# Reshaping a minibinder against a DUF5082 protein

The target, a DUF5082 domain-containing protein from Halobacillus: MSLLLSILKQDRYQKERELAELQDCQRELANLQDELIQQQSRVGEPELSPNTWHGARANEFNGSREDMTDAYRDISKTQMNRAQDEVEQKIGQIRQQLGYLGHQIAAERRRMEEEEEGA

The starting binder, 63 residues in three helices: MEKLVEAARSIVRKLARTADNEEEYRIAEPVGDELYAAMVFSGVSPEEAERVVDEALKEYRGQ

Structure prediction before any mutation:
């Protein structure tokens, strides 16, 4: 009985640490998305499209650069949103596990109290 | 660019390290794939981007 309670509390502690780590991960992912969006603006899709300031051949380079800009936008928005959704889903799973552990701990404490009273 | 690689490494490591089983690990792989694409598009060589993600995924300790 007391051994089970100790195991449950240790598992809860471990899950709480994992939750904190995943929340850090979530913040890092959001910050990375913001950096990718800012980098898109700085590399200047308009300035790089006419990339003539740096001597690129406009015809070939402009077409390729427009494709790269669209792909970069897809990565920074759609793909990063998907990654953030997956991390959030994992965080939700850990929170659910913590809720269940809390219930198990409360139930075990009740069993210990009943056992002591009956003895 | 180095900041991008370090962020990707950190994110994938944390996801792999917190995976308790194969199903949870499967969340880390798609995120790793997305970050691989972000790295390659930002100018990281495909070989280095793959190495960064693959090495980070090795943090998975699940049974």
């Amino acid at each position: 009985m007391s051994l089970l309670l100790s195991i449950l509390k240790q598992d809860r502690y471990q899950k709480e640490r994992e939750l904190a780590e995943l929340q850090d991960c979530q913040r890092e992912l959001a910050n990375l998305q913001d950096e990718l969006i800012q980098q898109q603006s700085r590399v200047g899709e308009p300035e790089l499209s006419p990339n003539t300031w740096h001597g690129a051949r406009a015809n070939e380079f402009n077409g390729s650069r427009e494709d790269m800009t669209d792909a970069y936008r897809d990565i920074s928005k759609t793909q990063m949103n998907r990654a953030q959704d997956e991390v959030e889903q994992k965080i939700g799973q850990i929170r659910q596990q913590l809720g269940y552990l809390g219930h198990q701990i409360a139930a075990e404490r009740r069993r210990m109290e009943e056992e002591e009273e009956g003895a | 660019m180095e900041k991008l690689v370090e962020a990707a490494r950190s994110i994938v490591r944390k996801l792999a390290r917190t995976a308790d089983n194969e199903e949870e690990y499967r969340i880390a792989e798609p995120v790793g794939d997305e970050l691989y694409a972000a790295m390659v598009f930002s100018g990281v060589s495909p070989e280095e981007a793959e190495r960064v993600v693959d090495e980070a995924l090795k943090e998975y300790r699940g049974q």

The site lies on the target's helices and mixes hydrophobic side chains with charged and polar ones. Every structure and outcome here is computed, and no affinity has been measured. Each variant changes the binder, beginning from the running best. The starting design has no reliably predicted binding position.

## Variant 1

Leu4→Ile and Ile11→Tyr alter helix 1, where neither residue has a known partner. The pair appears to impair predicted binding. The binder still cannot be placed reliably, so there are no contacts to explain the decline, and both changes are dropped.

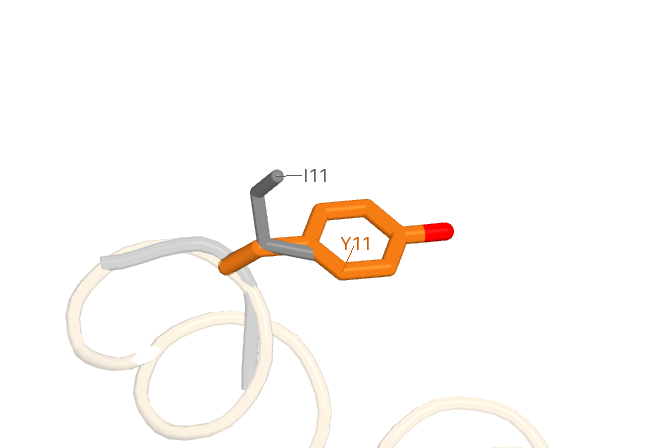
Ile11→Tyr, with the old binder overlaid on the new pose and no target residue near enough to draw; close-ups show old side chains in gray, new ones in orange and target residues in blue. Throughout, dashed lines are the polar contacts of just the one model drawn; the text goes by what most predictions agree on, which may be fewer bonds.

## Variant 2

Glu34→Ile replaces a helix 2 acid with no established contacts. Against the target, this form is predicted to perform better, and it becomes the running best. The binder now takes a defined position, with Ile34 against target Gln79 and Met80. A hydrophobic side chain probably suits this patch because it can be buried without the cost of stripping water from a charge.

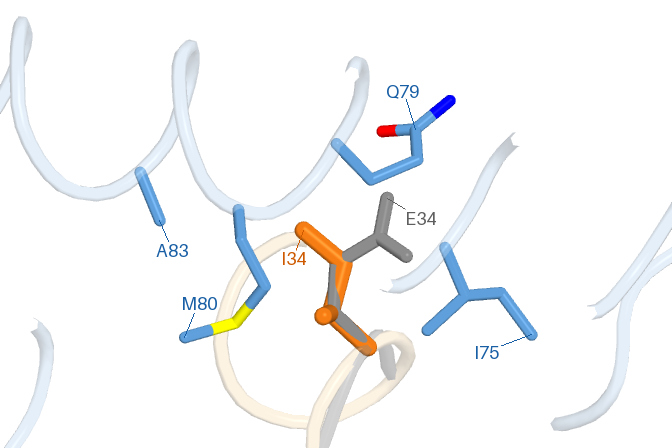
Glu34→Ile, with the old binder overlaid on the new pose, beside target Ile75, Gln79, Met80 and Ala83.

## Variant 3

Leu15→Trp and Leu57→Phe enlarge two leucines. Leu15 rests on target Cys25, while Leu57 grazes target Arg57. Together they push predicted binding sharply downward and are rejected. The defined pose is lost. Tryptophan may be too bulky between the helices, though either change could be responsible.

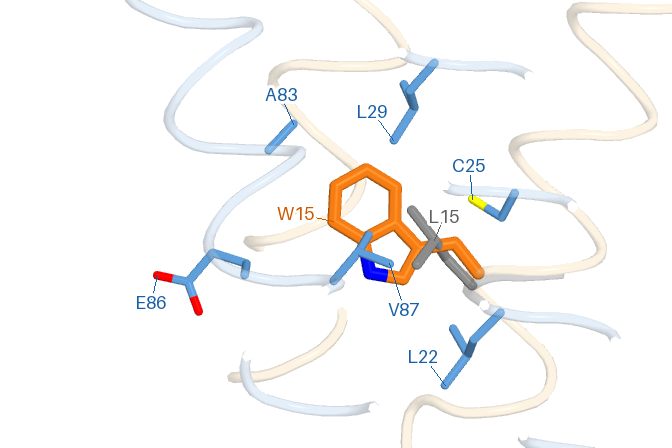
Leu15→Trp near target Leu22, Cys25, Leu29 and Val87.

## Variant 4

Asp33→Gln removes a salt bridge to target Arg57, and Phe41→Ile replaces a ring nestled among target Trp53, Met68, Tyr72 and Ile75. The pair appears to have little effect on predicted binding and is not kept. Gln33 finds no lasting partner, and Ile41 retains only Tyr72. The contacts do not explain why these losses cost so little.

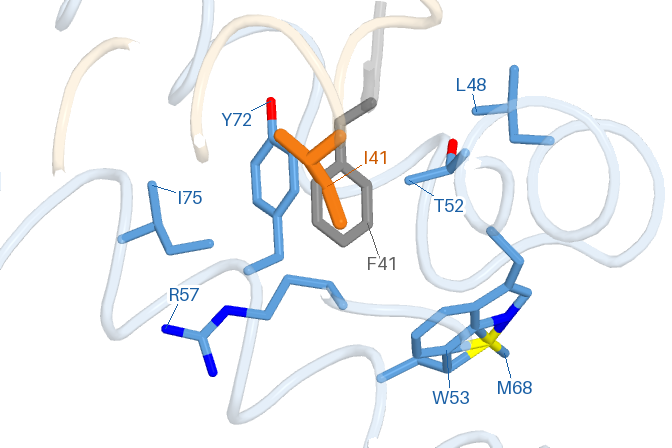
Phe41→Ile among target Trp53, Met68, Tyr72 and Ile75.

## Variant 5

Phe41→Met, alone, puts a flexible chain in place of the same ring. This form is predicted to perform worse than the running best, so Phe41 stays. The model no longer settles on a pose. The rigid ring may help seat this version of the binder, although isoleucine was tolerated alongside Gln33.

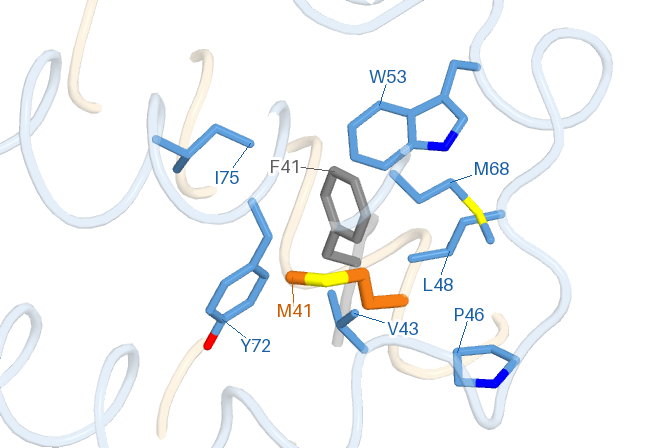
Phe41→Met near target Trp53, Met68, Tyr72 and Ile75.

## Variant 6

Thr18→Glu changes a residue lying against target Glu18 and Leu22, while Ile34→Asn changes the partner of target Gln79 and Met80. Predicted binding falls steeply, and both are discarded. No dependable pose remains. Glu18 of the binder could repel Glu18 of the target, and Asn34 gives up hydrophobic surface, but their effects cannot be separated.

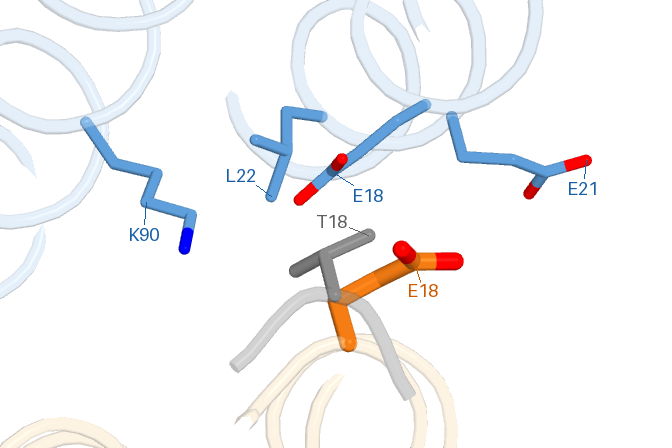
Thr18→Glu near target Glu18, Glu21, Leu22 and Lys90.

## Variant 7

Glu24→Asp shortens an acid paired with target Lys90, and Ala37→Tyr enlarges a residue touching target Ile75. The pair appears to improve predicted binding, and both are carried forward. Asp24 keeps the salt bridge and also lies against the lysine, while Tyr37 reaches target Arg57 as well as Ile75. Closer packing at either position could account for the gain.

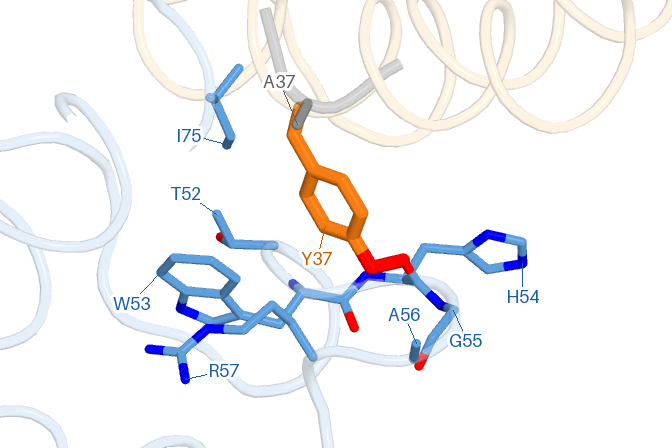
Ala37→Tyr beside target Trp53, Arg57 and Ile75.

## Variant 8

Ser10→His, Ile34→Arg and Phe41→Leu come together. Ser10 hydrogen-bonds to target Glu28, Ile34 covers target Gln79 and Met80, and Phe41 sits in the target cluster around Tyr72. This form is predicted to perform far worse than the running best and is dropped. Its position becomes uncertain. Burying a charge at position 34 is a plausible cause, consistent with Variants 2 and 6, but the other changes may contribute.

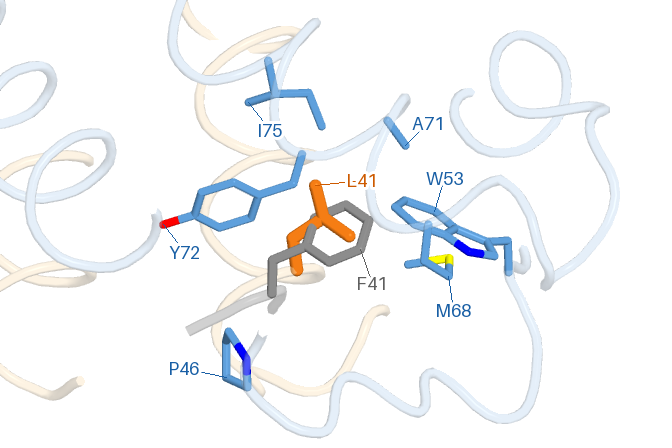
Phe41→Leu near target Trp53, Met68, Ala71, Tyr72 and Ile75.

## Variant 9

Glu50→Asp shortens a helix 3 residue with no persistent target contact. The change moves predicted binding essentially nowhere and is not adopted. Asp50 also lacks a partner, as might be expected when an acid outside the interface replaces another.

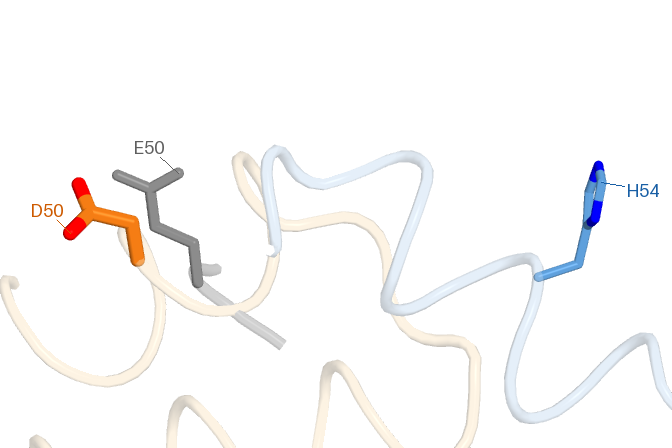
Glu50→Asp near target His54.

## Variant 10

Asp20→His, Phe41→Met and Ser42→Asn are combined. Asp20, in a loop, forms salt bridges with target Lys15 and Lys90 but lies close to the like charge of target Glu18. Phe41 occupies its hydrophobic cluster, and Ser42 hydrogen-bonds to target Gln39. The trio appears to improve predicted binding and becomes the running best.

His20 rests against target Glu18 and hydrogen-bonds to it, and the binder's Thr18 backbone gains a hydrogen bond to target Lys90. Met41 meets target Trp53, Ala71 and Tyr72, while Asn42 brushes target Leu36, Gln39 and Tyr72. Relieving repulsion in the loop may outweigh the lost salt bridges. Methionine alone did worse in an earlier background, so it may simply be tolerated here.

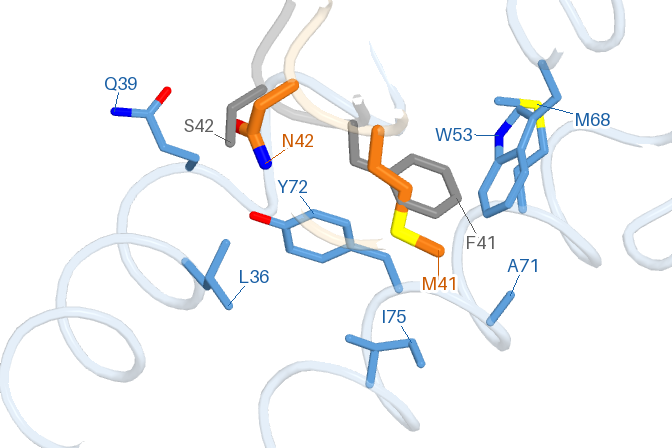
Phe41→Met and Ser42→Asn beside target Leu36, Gln39, Trp53, Ala71 and Tyr72.

## Variant 11

Lys14→Glu, Tyr36→Ala and Asp54→Ser alter all three helices. Lys14 lies along target Glu21, Asp24 and Cys25 and forms a salt bridge with target Glu28. Tyr36 leans on target Arg57, which Asp54 just reaches. This form is predicted to perform far worse than the running best and is rejected. No reliable pose survives. Reversing a charge among acids is a likely liability, perhaps compounded by losing the tyrosine ring.

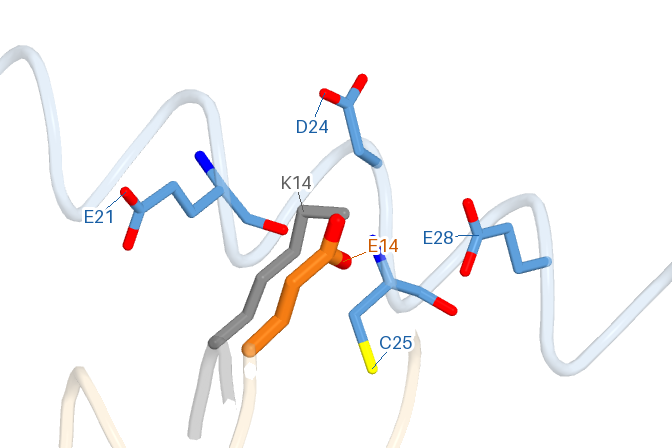
Lys14→Glu near target Glu21, Asp24, Cys25 and Glu28.

## Variant 12

Lys3→His and Pro30→Asn replace residues in helices 1 and 2 that have no regular target partners. They push predicted binding upward, and both are kept. His3 hydrogen-bonds to target Glu35, and Asn30 lightly touches target Arg82 and Glu86.

Packing shifts elsewhere: binder Ala7 and Leu15 gain target Leu32 and Val87, respectively, while binder Ile27, Ile34 and Tyr37 loosen from target Glu86, Met80 and Trp53. The new hydrogen bond may help, as may removing proline, which interrupts a helix's backbone hydrogen bonding.

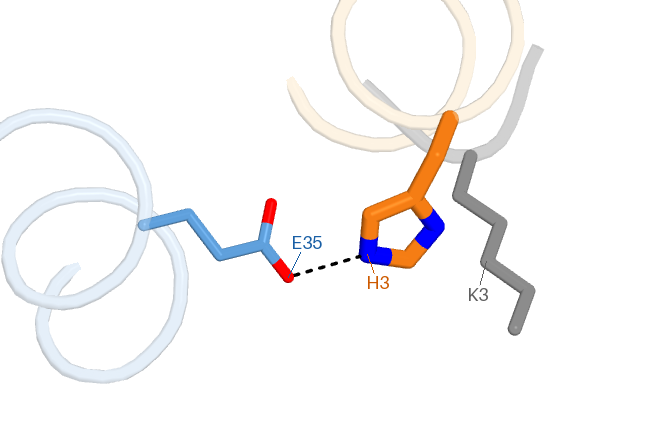
Lys3→His beside target Glu35.

## Variant 13

Lys14→Glu is now paired with Ile27→Val. Lys14 has its salt bridge to target Glu28, whereas Ile27 only skims target Glu86. The pair appears to impair predicted binding and is dropped. Glu14 touches target Cys25 and hydrogen-bonds to its backbone, but sits near the negative charges of target Asp24 and Glu28. Since Val27 keeps the same faint contact, repulsion is the likelier cause, in agreement with Variant 11.

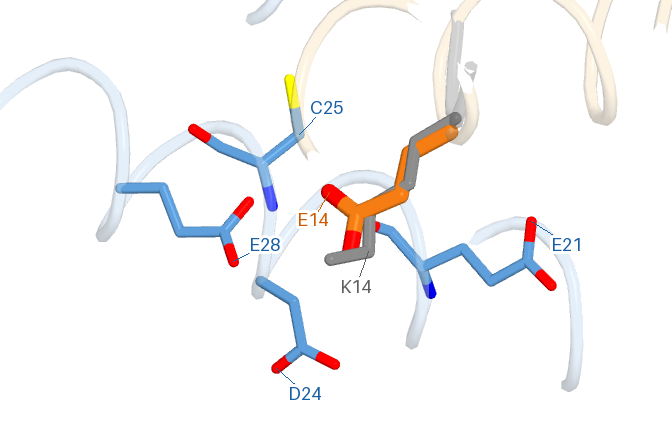
Lys14→Glu among target Glu21, Asp24, Cys25 and Glu28.

## Variant 14

Gln63→Asn shortens the binder's C-terminal residue, which has no stable contact with the target. This form is predicted to perform on a par with the running best, which stays unchanged. Asn63 is equally unengaged, so its length probably matters little.

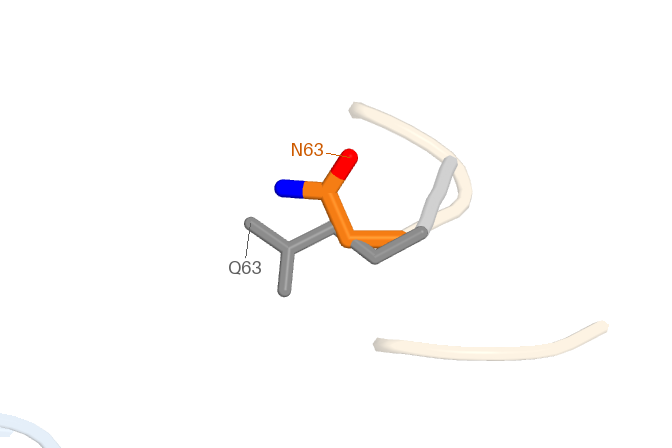
Gln63→Asn, with the old binder overlaid on the new pose and no target residue near enough to draw.

## Variant 15

Ala7→Ser, Ala8→Ser and Ala38→Leu replace three alanines. Ala7 touches target Leu32, Ala8 has no consistent partner, and Ala38 touches target Leu36. Predicted binding barely moves, and none is retained.

Ser7 keeps its contact and Ser8 grazes target Leu32, while Leu38 spreads across target Leu36, Tyr72, Ile75 and Ser76. Binder Ile27 and Met41 gain target Glu86 and Leu48, but binder Leu15 and Val31 lose target Val87 and Ala83. The gains and losses may cancel.

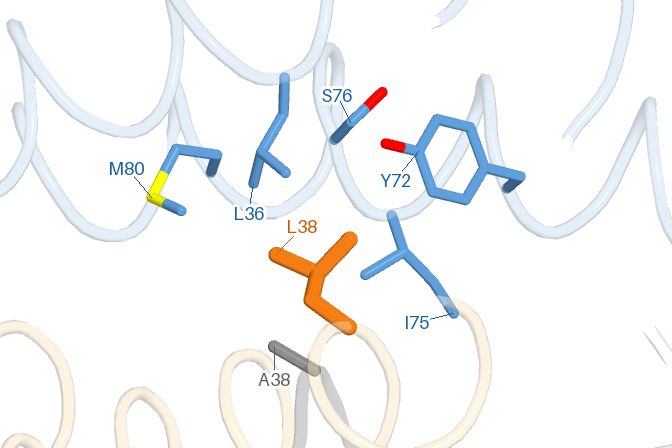
Ala38→Leu among target Leu36, Tyr72, Ile75, Ser76 and Met80.

## Variant 16

Ala7→Val enlarges the residue on target Leu32, and Ala19→Asp adds an acid at a loop position just reaching target Lys90. The pair appears to leave predicted binding about the same and is not kept. Val7 still meets Leu32, and Asp19 forms no salt bridge. Binder Glu23 and Asn30 gain hydrogen bonds to target Gln93 and Glu86, and binder Ile27 settles on Glu86, while binder Leu15 loses target Val87. Again, added contacts bring no clear benefit.

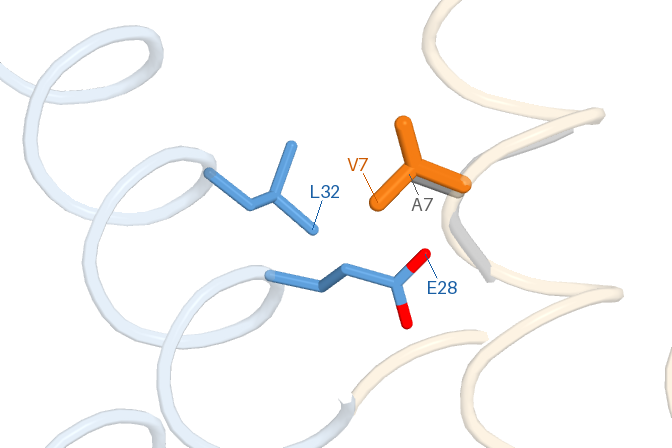
Ala7→Val beside target Glu28 and Leu32.

## The resulting design

The overall best is Variant 12: MEHLVEAARSIVRKLARTAHNEEDYRIAENVGDILYYAMVMNGVSPEEAERVVDEALKEYRGQ

It carries Lys3→His, Asp20→His, Glu24→Asp, Pro30→Asn, Glu34→Ile, Ala37→Tyr, Phe41→Met and Ser42→Asn. It is predicted to bind far better than the start, with a confidently modelled interface.

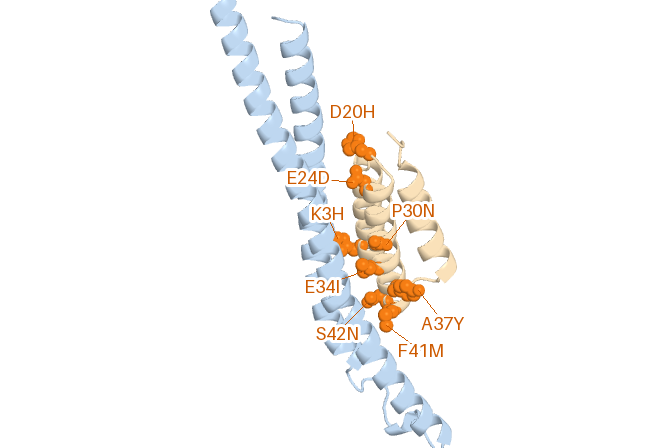
The whole final complex, with the target pale blue, the binder pale orange and side chains that differ from the start as orange spheres.

## What this target wants

The predictions favor a hydrophobic face on binder helix 2. Ile34, against target Gln79 and Ala83 in the final model, is the only improvement shown in isolation. Around it, Val31 meets target Ala83, Tyr37 meets target Ile75, and Ala38 meets target Leu36. Met41 covers target Ala71, Tyr72 and Ile75, though the preferred hydrophobic residue here seems to depend on context. Asn42 adds a hydrogen bond to that tyrosine.

On helix 1, binder Leu4, Ala7, Ile11 and Leu15 pack along target Cys25, Leu29, Leu32 and Val87. The neighboring target acids are matched by positive charges or hydrogen-bond donors: binder Lys14 and Ser10 for Glu28, Arg17 for Glu21, His3 for Glu35 and His20 for Glu18. Binder Thr18 and Asp24 engage target Lys90.

The predictions argue against acids at binder positions 14 and 18, polar or charged residues at 34, and a bulky ring at 15, although most of that evidence comes from combined changes. Conservative changes at positions 50 and 63, away from the interface, offer no predicted gain.